User: How does a small helical binder grip a surface where greasy leucines and isoleucines lie among polar asparagines and serines? Burying the first kind can rob the second of water. The target is a kinesin light chain from leotiomyceta, possibly just one domain.

Target: METRKEKLGSNHPDTLISIANLASTYRNQGRWEEAEKLEVEVMETSKEKLGSDHPDTLISIANLASTFWNQGRWEEAEKLDMEVMETSKERLGSDHPSTLTSMANLASTYRNQETRKEKLRSDHPDTLISMANLASTYRNQGRWEEAEKLEVEVIETSKEKLGSDHPDTLNSMANLASTYRNQGR

Starting binder: MLEEIKKEIEEALEKGLTQNEFAEALVEIVKKYGSSEEVAKALIEAVAESPQYRGAAFSAFLLAELRQ

Predicted starting complex, target first:
């Protein structure tokens, strides 16, 4: 059974426009996975037929990056955002409006990576609770070195965010002292 | 000018356009107000809260330049 893409001749310029328009419709409907499949094909075909630095190719890369971005796939979006920004800078100059908008797209990806990292890092309240619970699990399993790494990070972050005298900071210090005792220190 | 640009973008945002259609609306704004850093900043700010239109400002400047 042949695919519809094969029947349409995916290398034909009108076929690429039709595929890109369908992907745009899927994006508007929030159907990111369906848009992604079409956008990968448009990007790959555009690179082959038009070259990696062609404006239509750059637009196709930016569209796929935005689809990854909306899926929360920040690292995949970052790779494509960087390609668009670097190519735009080289071809159009650092001050060109297209280069500036590509930088804004890359910056938005970095902000979401940092926001995700903050939620998962030791200085986010939910992350501190999760790290403390995991350290407790490691202590119960006798995995003292793994517990120590987490407990040190919990203490350092708790001091910074809550203060050295905060009950949670003091409890974390007690947990680390227990861990050191079991390591023979 | 900046307030006029933002007002036109907000009107376009209310139309429920696809990303490609929205990018075309932005091309007309770029043609009207010029391809400048000031216009770029206005477009970036205006679409910052519309994830479905991410990338439209990049496309609009590139297309406006190619179609001159």
């Amino acid at each position: 059974m042949e695919t519809r893409k094969e029947k349409l001749g995916s290398n034909h310029p009108d076929t690429l426009i039709s595929i890109a328009n369908l992907a745009s419709t899927y994006r508007n409907q929030g159907r990111w996975e369906e848009a992604e499949k079409l956008e990968v094909e448009v990007m790959e075909t555009s690179k082959e037929k038009l070259g990696s630095d062609h404006p239509d190719t750059l637009i196709s890369i930016a569209n796929l990056a935005s689809t990854f971005w909306n899926q929360g796939r920040w690292e995949e979006a970052e790779k494509l955002d960087m390609e668009v920004m670097e190519t735009s800078k080289e071809r159009l100059g650092s001050d060109h409006p297209s280069t500036l908008t590509s930088m804004a797209n890359l910056a938005s990806t970095y902000r979401n990576q940092e926001t995700r990292k903050e939620k998962l890092r030791s200085d986010h309240p939910d992350t501190l609770i999760s790290m403390a619970n995991l350290a407790s699990t490691y202590r119960n399993q006798g995995r003292w070195e793994e517990a120590e790494k987490l407990e040190v990070e919990v203490i350092e972050t708790s001091k910074e965010k809550l203060g050295s005298d905060h009950p949670d900071t003091l409890n974390s210090m007690a947990n680390l002292a227990s861990t050191y005792r079991n390591q023979g220190r | 000018m900046l307030e006029e640009i933002k007002k036109e973008i907000e009107e376009a945002l209310e139309k429920g356009l696809t990303q490609n259609e929205f990018a075309e609306a932005l091309v007309e704004i770029v043609k009207k107000y010029g391809s400048s850093e000031e216009v770029a900043k206005a477009l970036i700010e205006a679409v910052a809260e519309s994830p479905q239109y991410r990338g439209a400002a990049f496309s609009a400047f590139l297309l406006a330049e190619l179609r001159q």

Reply: It needs to cover the greasy patches while giving buried polar groups new hydrogen-bond partners. Every structure and binding outcome here is predicted from modeled complexes, not measured. Substitutions are always in the binder, and each mutant is compared with its parent, the best design so far.

User: Binder Asn20 hydrogen-bonds to target Asn21 and Ser24, and Ala40 rests on target Pro97. Would Asn20 to Ala with Ala40 to Phe be an upgrade?

Reply: No, a large predicted downgrade. The Asn21 bond disappears, and Phe40 lies on target Leu100 and Thr101. Lost bonding or added bulk could be responsible.

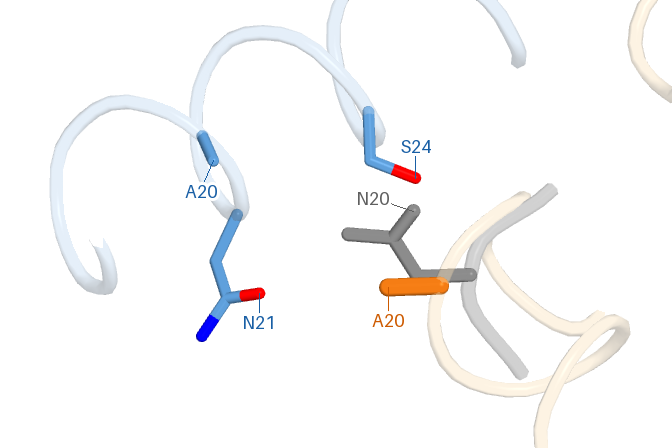
Asn20 to Ala near target Asn21 and Ser24, with the old side chain gray, the new orange and the target blue. In every panel, a dashed line is a polar contact in that particular model; the text counts only contacts that most of the models share.

User: Arg54 forms a salt bridge with target Asp81, while Phe61 covers target Pro97 and Leu62 meets Ile59. Do Arg54 to Trp, Phe61 to Asp and Leu62 to Tyr push affinity up or down?

Reply: Far down, by prediction, with no reliable binding arrangement. Removing an ion pair and putting charge against a nonpolar patch may both hurt.

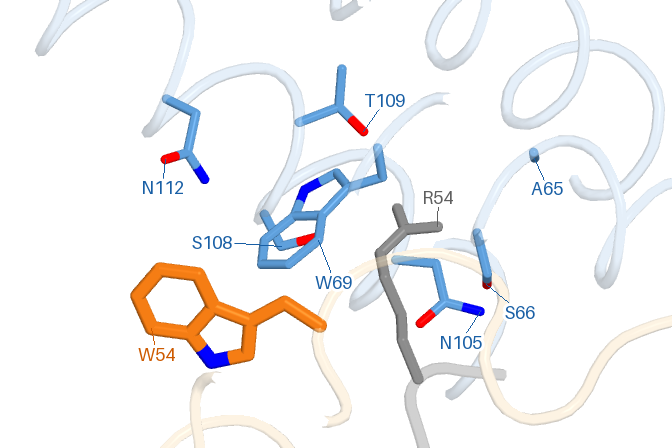
Arg54 to Trp, overlaid on the parent's pose, near target Trp69 and Asn105.

User: Gln19 hydrogen-bonds to target Arg27, Glu65 to His96, and Phe58 nestles among target Leu58, Ala62 and Val84. Do Gln19 to Lys, Phe58 to Trp and Glu65 to Ser make a stronger partner?

Reply: No, a much weaker one is predicted, and its placement is uncertain. Lysine might repel Arg27, and tryptophan might overfill the pocket.

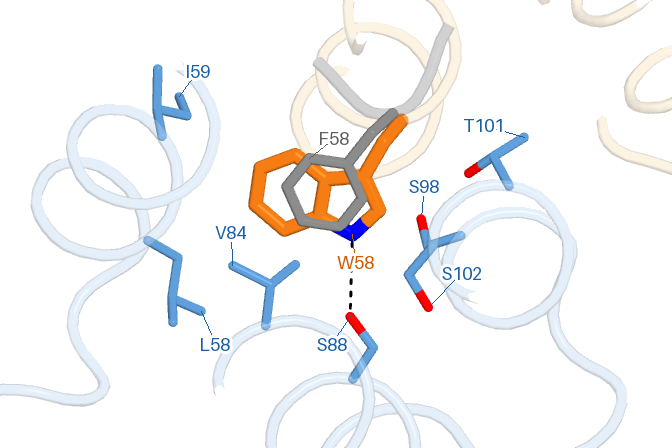
Phe58 to Trp among target Leu58, Val84 and Ser102.

User: Ala57 touches target Thr101. Would Ala57 to Met be a step backward?

Reply: No, a predicted step forward, making this the parent. Met57 still meets Thr101, perhaps covering it more fully. Hydrogen bonds elsewhere are both gained and lost, so the contacts offer no clear explanation.

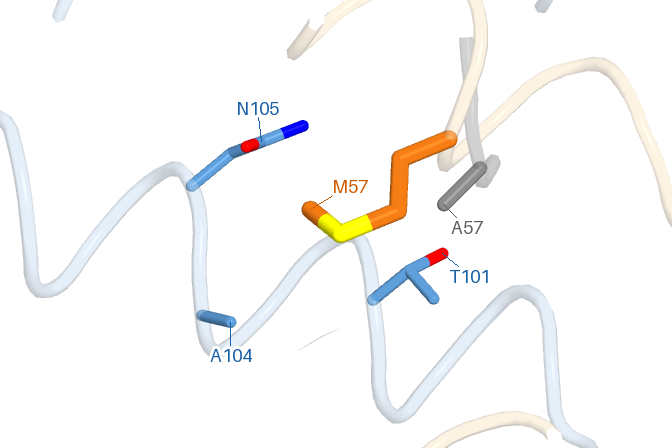
Ala57 to Met beside target Thr101, Ala104 and Asn105.

User: Ile44 sits against target Thr101 and Ala104, and Pro51 against Trp69. Suppose we swap in Ile44 to Glu and Pro51 to Gly. An upgrade?

Reply: No, a steep computed downgrade. Glu44 loses Thr101, and Gly51 trades Trp69 for a backbone bond to target Asn70. Partly buried charge or a floppier loop could explain it.

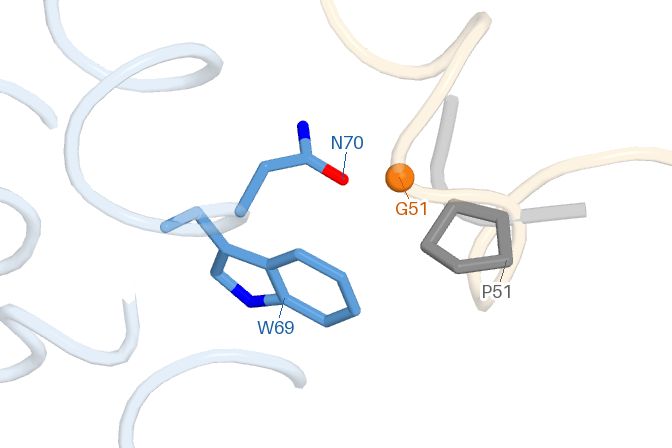
Pro51 to Gly near target Trp69 and Asn70.

User: Gln52 grazes target Ser66 and Asn70, and Phe61 covers Pro97 and Thr101. Which way do Gln52 to Leu and Phe61 to Leu move affinity?

Reply: Sharply down, in the model. Leu52 finds target Trp32, but Leu61 keeps only Pro97, and binder Asn20 loses hydrogen bonds. Leucine may cover less than the ring does.

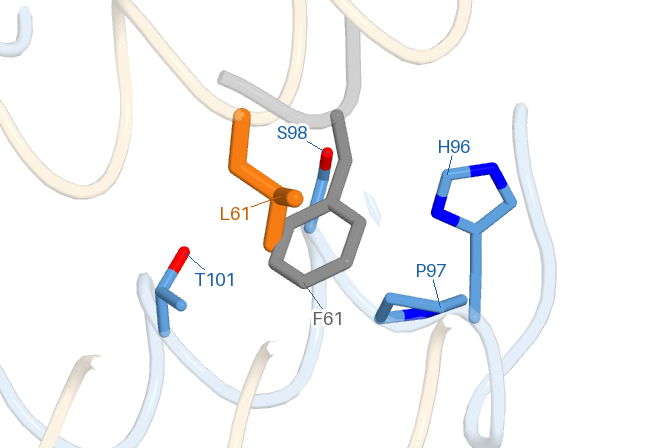
Phe61 to Leu near target Pro97 and Thr101.

User: Ser35 brushes target Pro97, and Leu66 leans on Pro55. Would Ser35 to Trp with Leu66 to Lys give the target a stronger partner?

Reply: No, a far weaker one is expected. Trp35 covers target Pro97 and Leu100, and Lys66 pairs with Asp56, but binder Gln19 and Asn20 lose bonds. New contacts at one end may unseat the other.

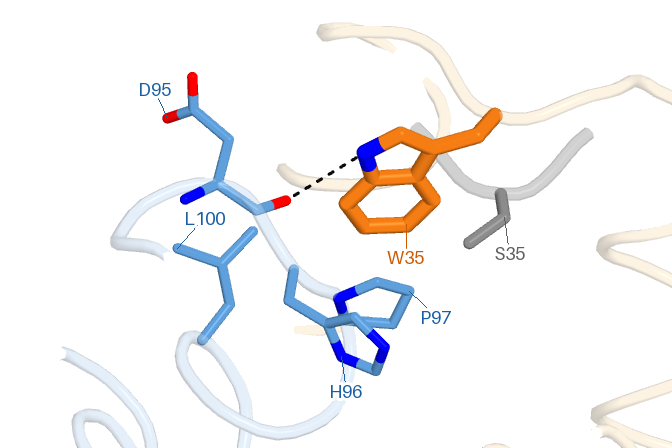
Ser35 to Trp near target Pro97 and Leu100, with the parent overlaid on the new pose.

User: Thr18 contacts target Asn28, and Gly55 hardly reaches Asn63 and Ser66. Would Thr18 to Ser with Gly55 to Ser be a setback?

Reply: No, predicted binding improves, and both carry forward. Ser18 only skims Asn28, while Ser55 hydrogen-bonds to Asn63. That bond is a plausible cause, though neither substitution appears alone.

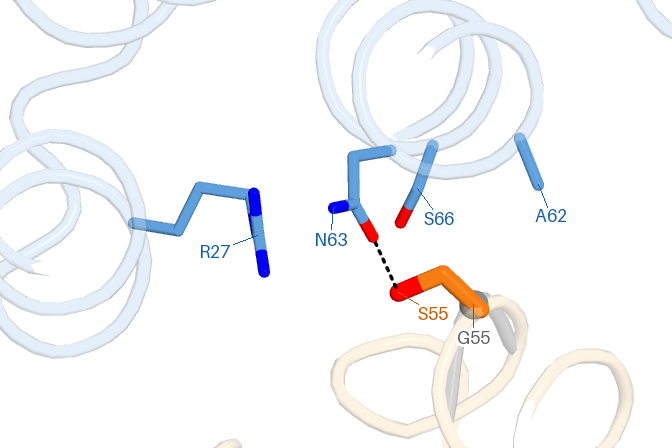
Gly55 to Ser beside target Asn63 and Ser66.

User: Ser36, Ala40 and Phe61 all border target Pro97, Ser36 only faintly. Are Ser36 to Ala, Ala40 to Tyr and Phe61 to Met an upgrade?

Reply: No, a major predicted downgrade, without a trustworthy pose. Tyrosine may be too large for the space alanine occupies.

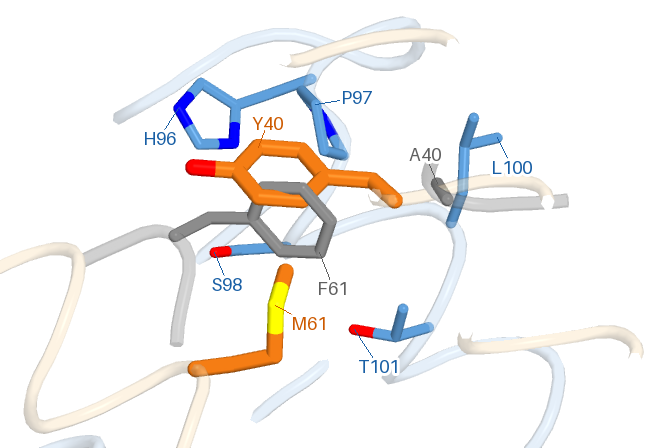
Phe61 to Met and Ala40 to Tyr, overlaid on the parent's pose, around target Pro97 and Leu100.

User: Gln19 hydrogen-bonds to target Arg27 and Asn28, Ser36 skims Pro97, and Leu43 has no lasting contact. Do Gln19 to Glu, Ser36 to Asn and Leu43 to Met raise or lower affinity?

Reply: They are predicted to raise it, and all three join the parent. Glu19 forms a salt bridge with Arg27, while Asn36 and Met43 stay peripheral. Charge pairing is the likeliest reason, though it is not isolated.

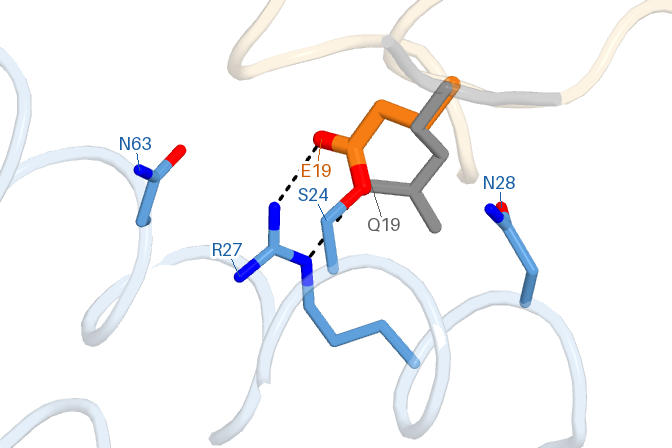
Gln19 to Glu near target Arg27 and Asn28.

User: Glu19 now pairs with target Arg27, Phe61 covers Pro97, and Leu62 meets Pro55, Ile59 and Ser98. Do Glu19 to Pro, Phe61 to Tyr and Leu62 to Tyr make a stronger partner?

Reply: No, a much weaker one, by prediction. The tyrosines touch more of the target, but the salt bridge goes and binder Leu63 and Leu66 lose contact, suggesting the rings prop the helix away.

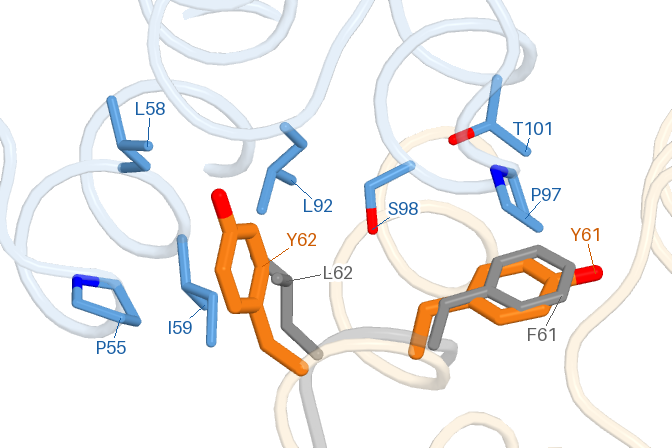
Leu62 to Tyr and Phe61 to Tyr near target Ile59, Leu92 and Pro97.

User: Ser18 scarcely touches target Asn28. Would Ser18 to Asn be a step backward?

Reply: No, the prediction is more like standing still, so Ser18 stays. Asparagine makes the same faint contact, which probably contributes little.

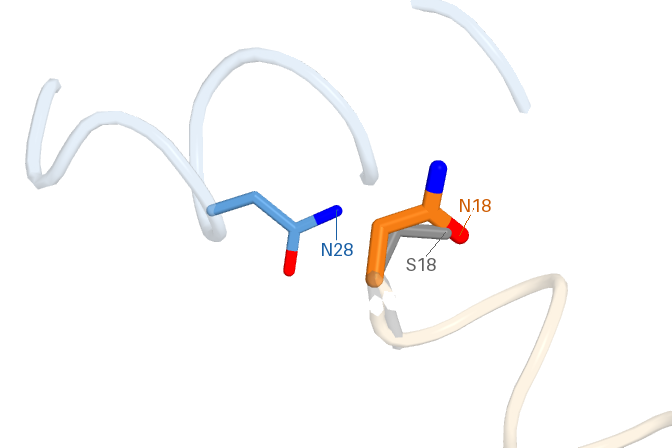
Ser18 to Asn beside target Asn28.

User: Ile44 lies on target Thr101 and Ala104, and Phe61 on Pro97. Suppose we try Ile44 to Leu and Phe61 to His. An upgrade?

Reply: No, a large modeled downgrade. Both keep their partners, but binder Ala40 and Met57 lose their hold on target Leu100 and Thr101, respectively. Altered shape or polarity may loosen this patch.

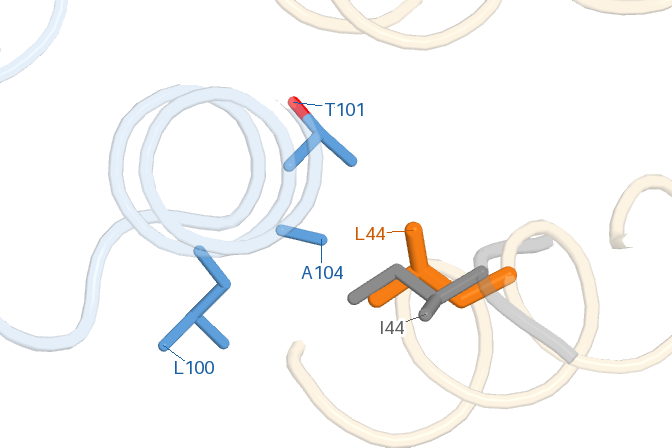
Ile44 to Leu near target Thr101 and Ala104.

User: With Phe61 on target Pro97 and Leu62 against Pro55, Ile59 and Ser98, where do Phe61 to Met and Leu62 to Gln send affinity?

Reply: A long way down, as computed. Met61 adds target Ser98 and Thr101, and Gln62 hydrogen-bonds to Ser98. One bond may not repay burying an amide beside nonpolar residues.

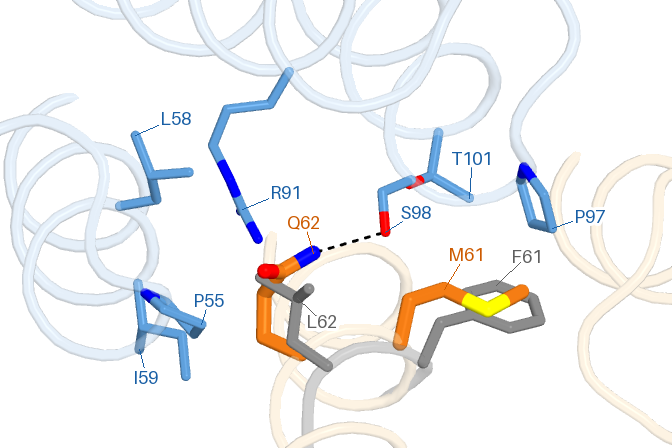
Leu62 to Gln and Phe61 to Met near target Ile59, Pro97 and Ser98.

User: Glu19 pairs with target Arg27, and Ser55 bonds to Asn63. Would Glu19 to Leu with Ser55 to Pro make a stronger partner?

Reply: No, a far weaker one is predicted. Both replacements still touch those residues, but without the salt bridge or the Asn63 hydrogen bonds. These polar sites seem to need more than covering.

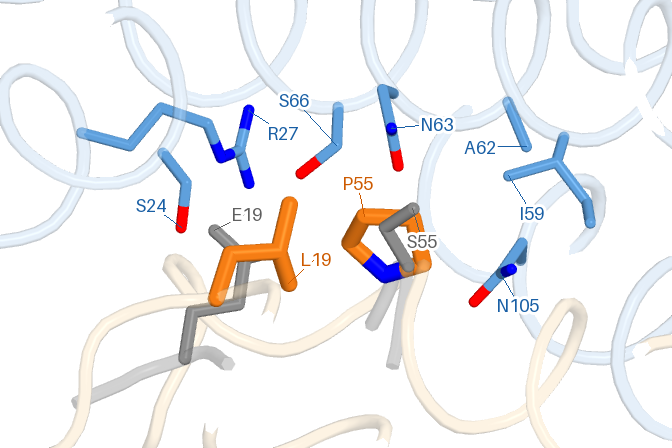
Ser55 to Pro and Glu19 to Leu near target Asn63 and Arg27.

User: Pro51 rests on target Trp69, Ser55 bonds to Asn63, and Leu62 meets Pro55 and Ile59. Would Pro51 to Phe, Ser55 to Ile and Leu62 to Asn set the binder back?

Reply: Yes, predicted binding worsens greatly. Phe51 keeps Trp69, but Ile55 loses the Asn63 bonds, and Asn62 leaves target Pro55 while bonding to Ser98. Polarity is probably misplaced at both binder positions 55 and 62.

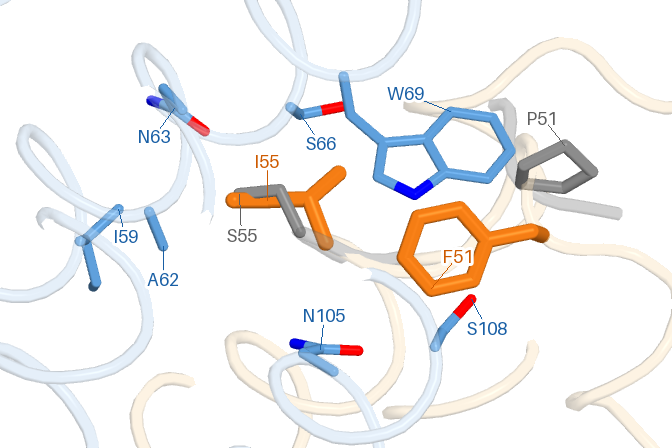
Ser55 to Ile and Pro51 to Phe near target Asn63 and Trp69.

User: Ile44 contacts target Thr101 and Ala104, and Phe58 fills the pocket by target Leu58 and Val84. Are Ile44 to Gln and Phe58 to Thr an upgrade?

Reply: No, a severe predicted downgrade. Gln44 bonds to the backbone of target Leu100 and Thr58 to Thr101, but the pocket is vacated, likely a greater cost.

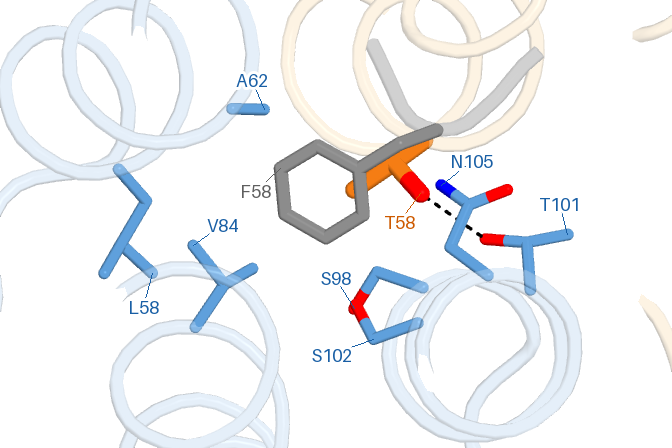
Phe58 to Thr near target Leu58, Val84 and Thr101.

User: Arg54 lies along target Trp69, pairs with Asp81, and bonds to Asn105 and Thr109. Does Arg54 to Thr push affinity up or down?

Reply: Far down, the model predicts. Thr54 retains just a backbone bond to Asn105. As the only substitution, it accounts for the loss, presumably by lacking arginine's reach and charge.

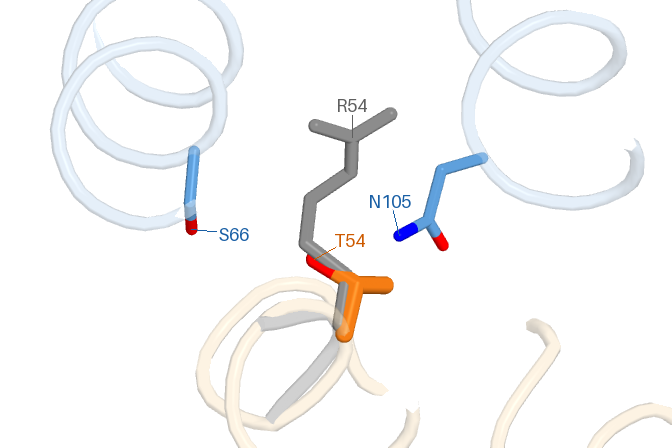
Arg54 to Thr near target Ser66 and Asn105, with the parent overlaid on the new pose.

User: Which design comes out best, and what does this target want?

Reply: The best carries Thr18 to Ser, Gln19 to Glu, Ser36 to Asn, Leu43 to Met, Gly55 to Ser and Ala57 to Met. It is predicted to bind far better than the start, with a confidently modeled interface.

Final binder: MLEEIKKEIEEALEKGLSENEFAEALVEIVKKYGSNEEVAKAMIEAVAESPQYRSAMFSAFLLAELRQ

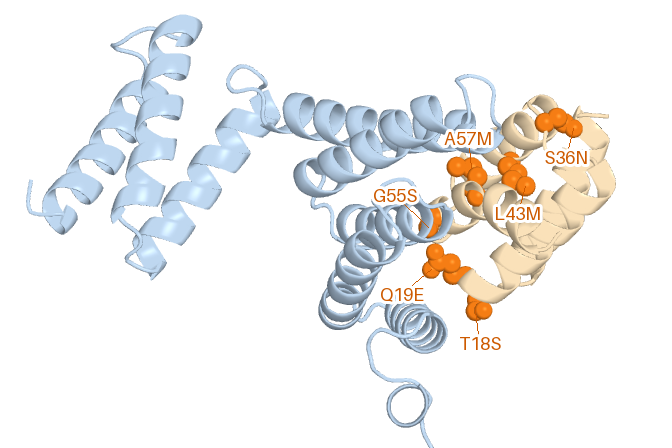
The final complex, target pale blue and binder pale orange, with changed side chains as orange spheres.

The predictions favor a nonpolar core on the binder: Phe58 in the pocket by target Leu58 and Val84, Phe61 on Pro97, Leu62 on Pro55 and Ile59, and Ile44 and Met57 on Thr101. Around it they favor matched polar groups: long, positive Arg54 for target Asp81, acidic Glu19 for Arg27, small Ser55 for Asn63, and Asn20 for Asn21 and Ser24.

The evidence is firmest for Arg54 and Met57, whose positions are changed singly; the rest is inferred from combinations. The predictions argue against shortening Arg54, putting large rings at binder position 40, resizing the core side chains at 58, 61 and 62 or making them polar, and trading polar partnerships for greasy contact.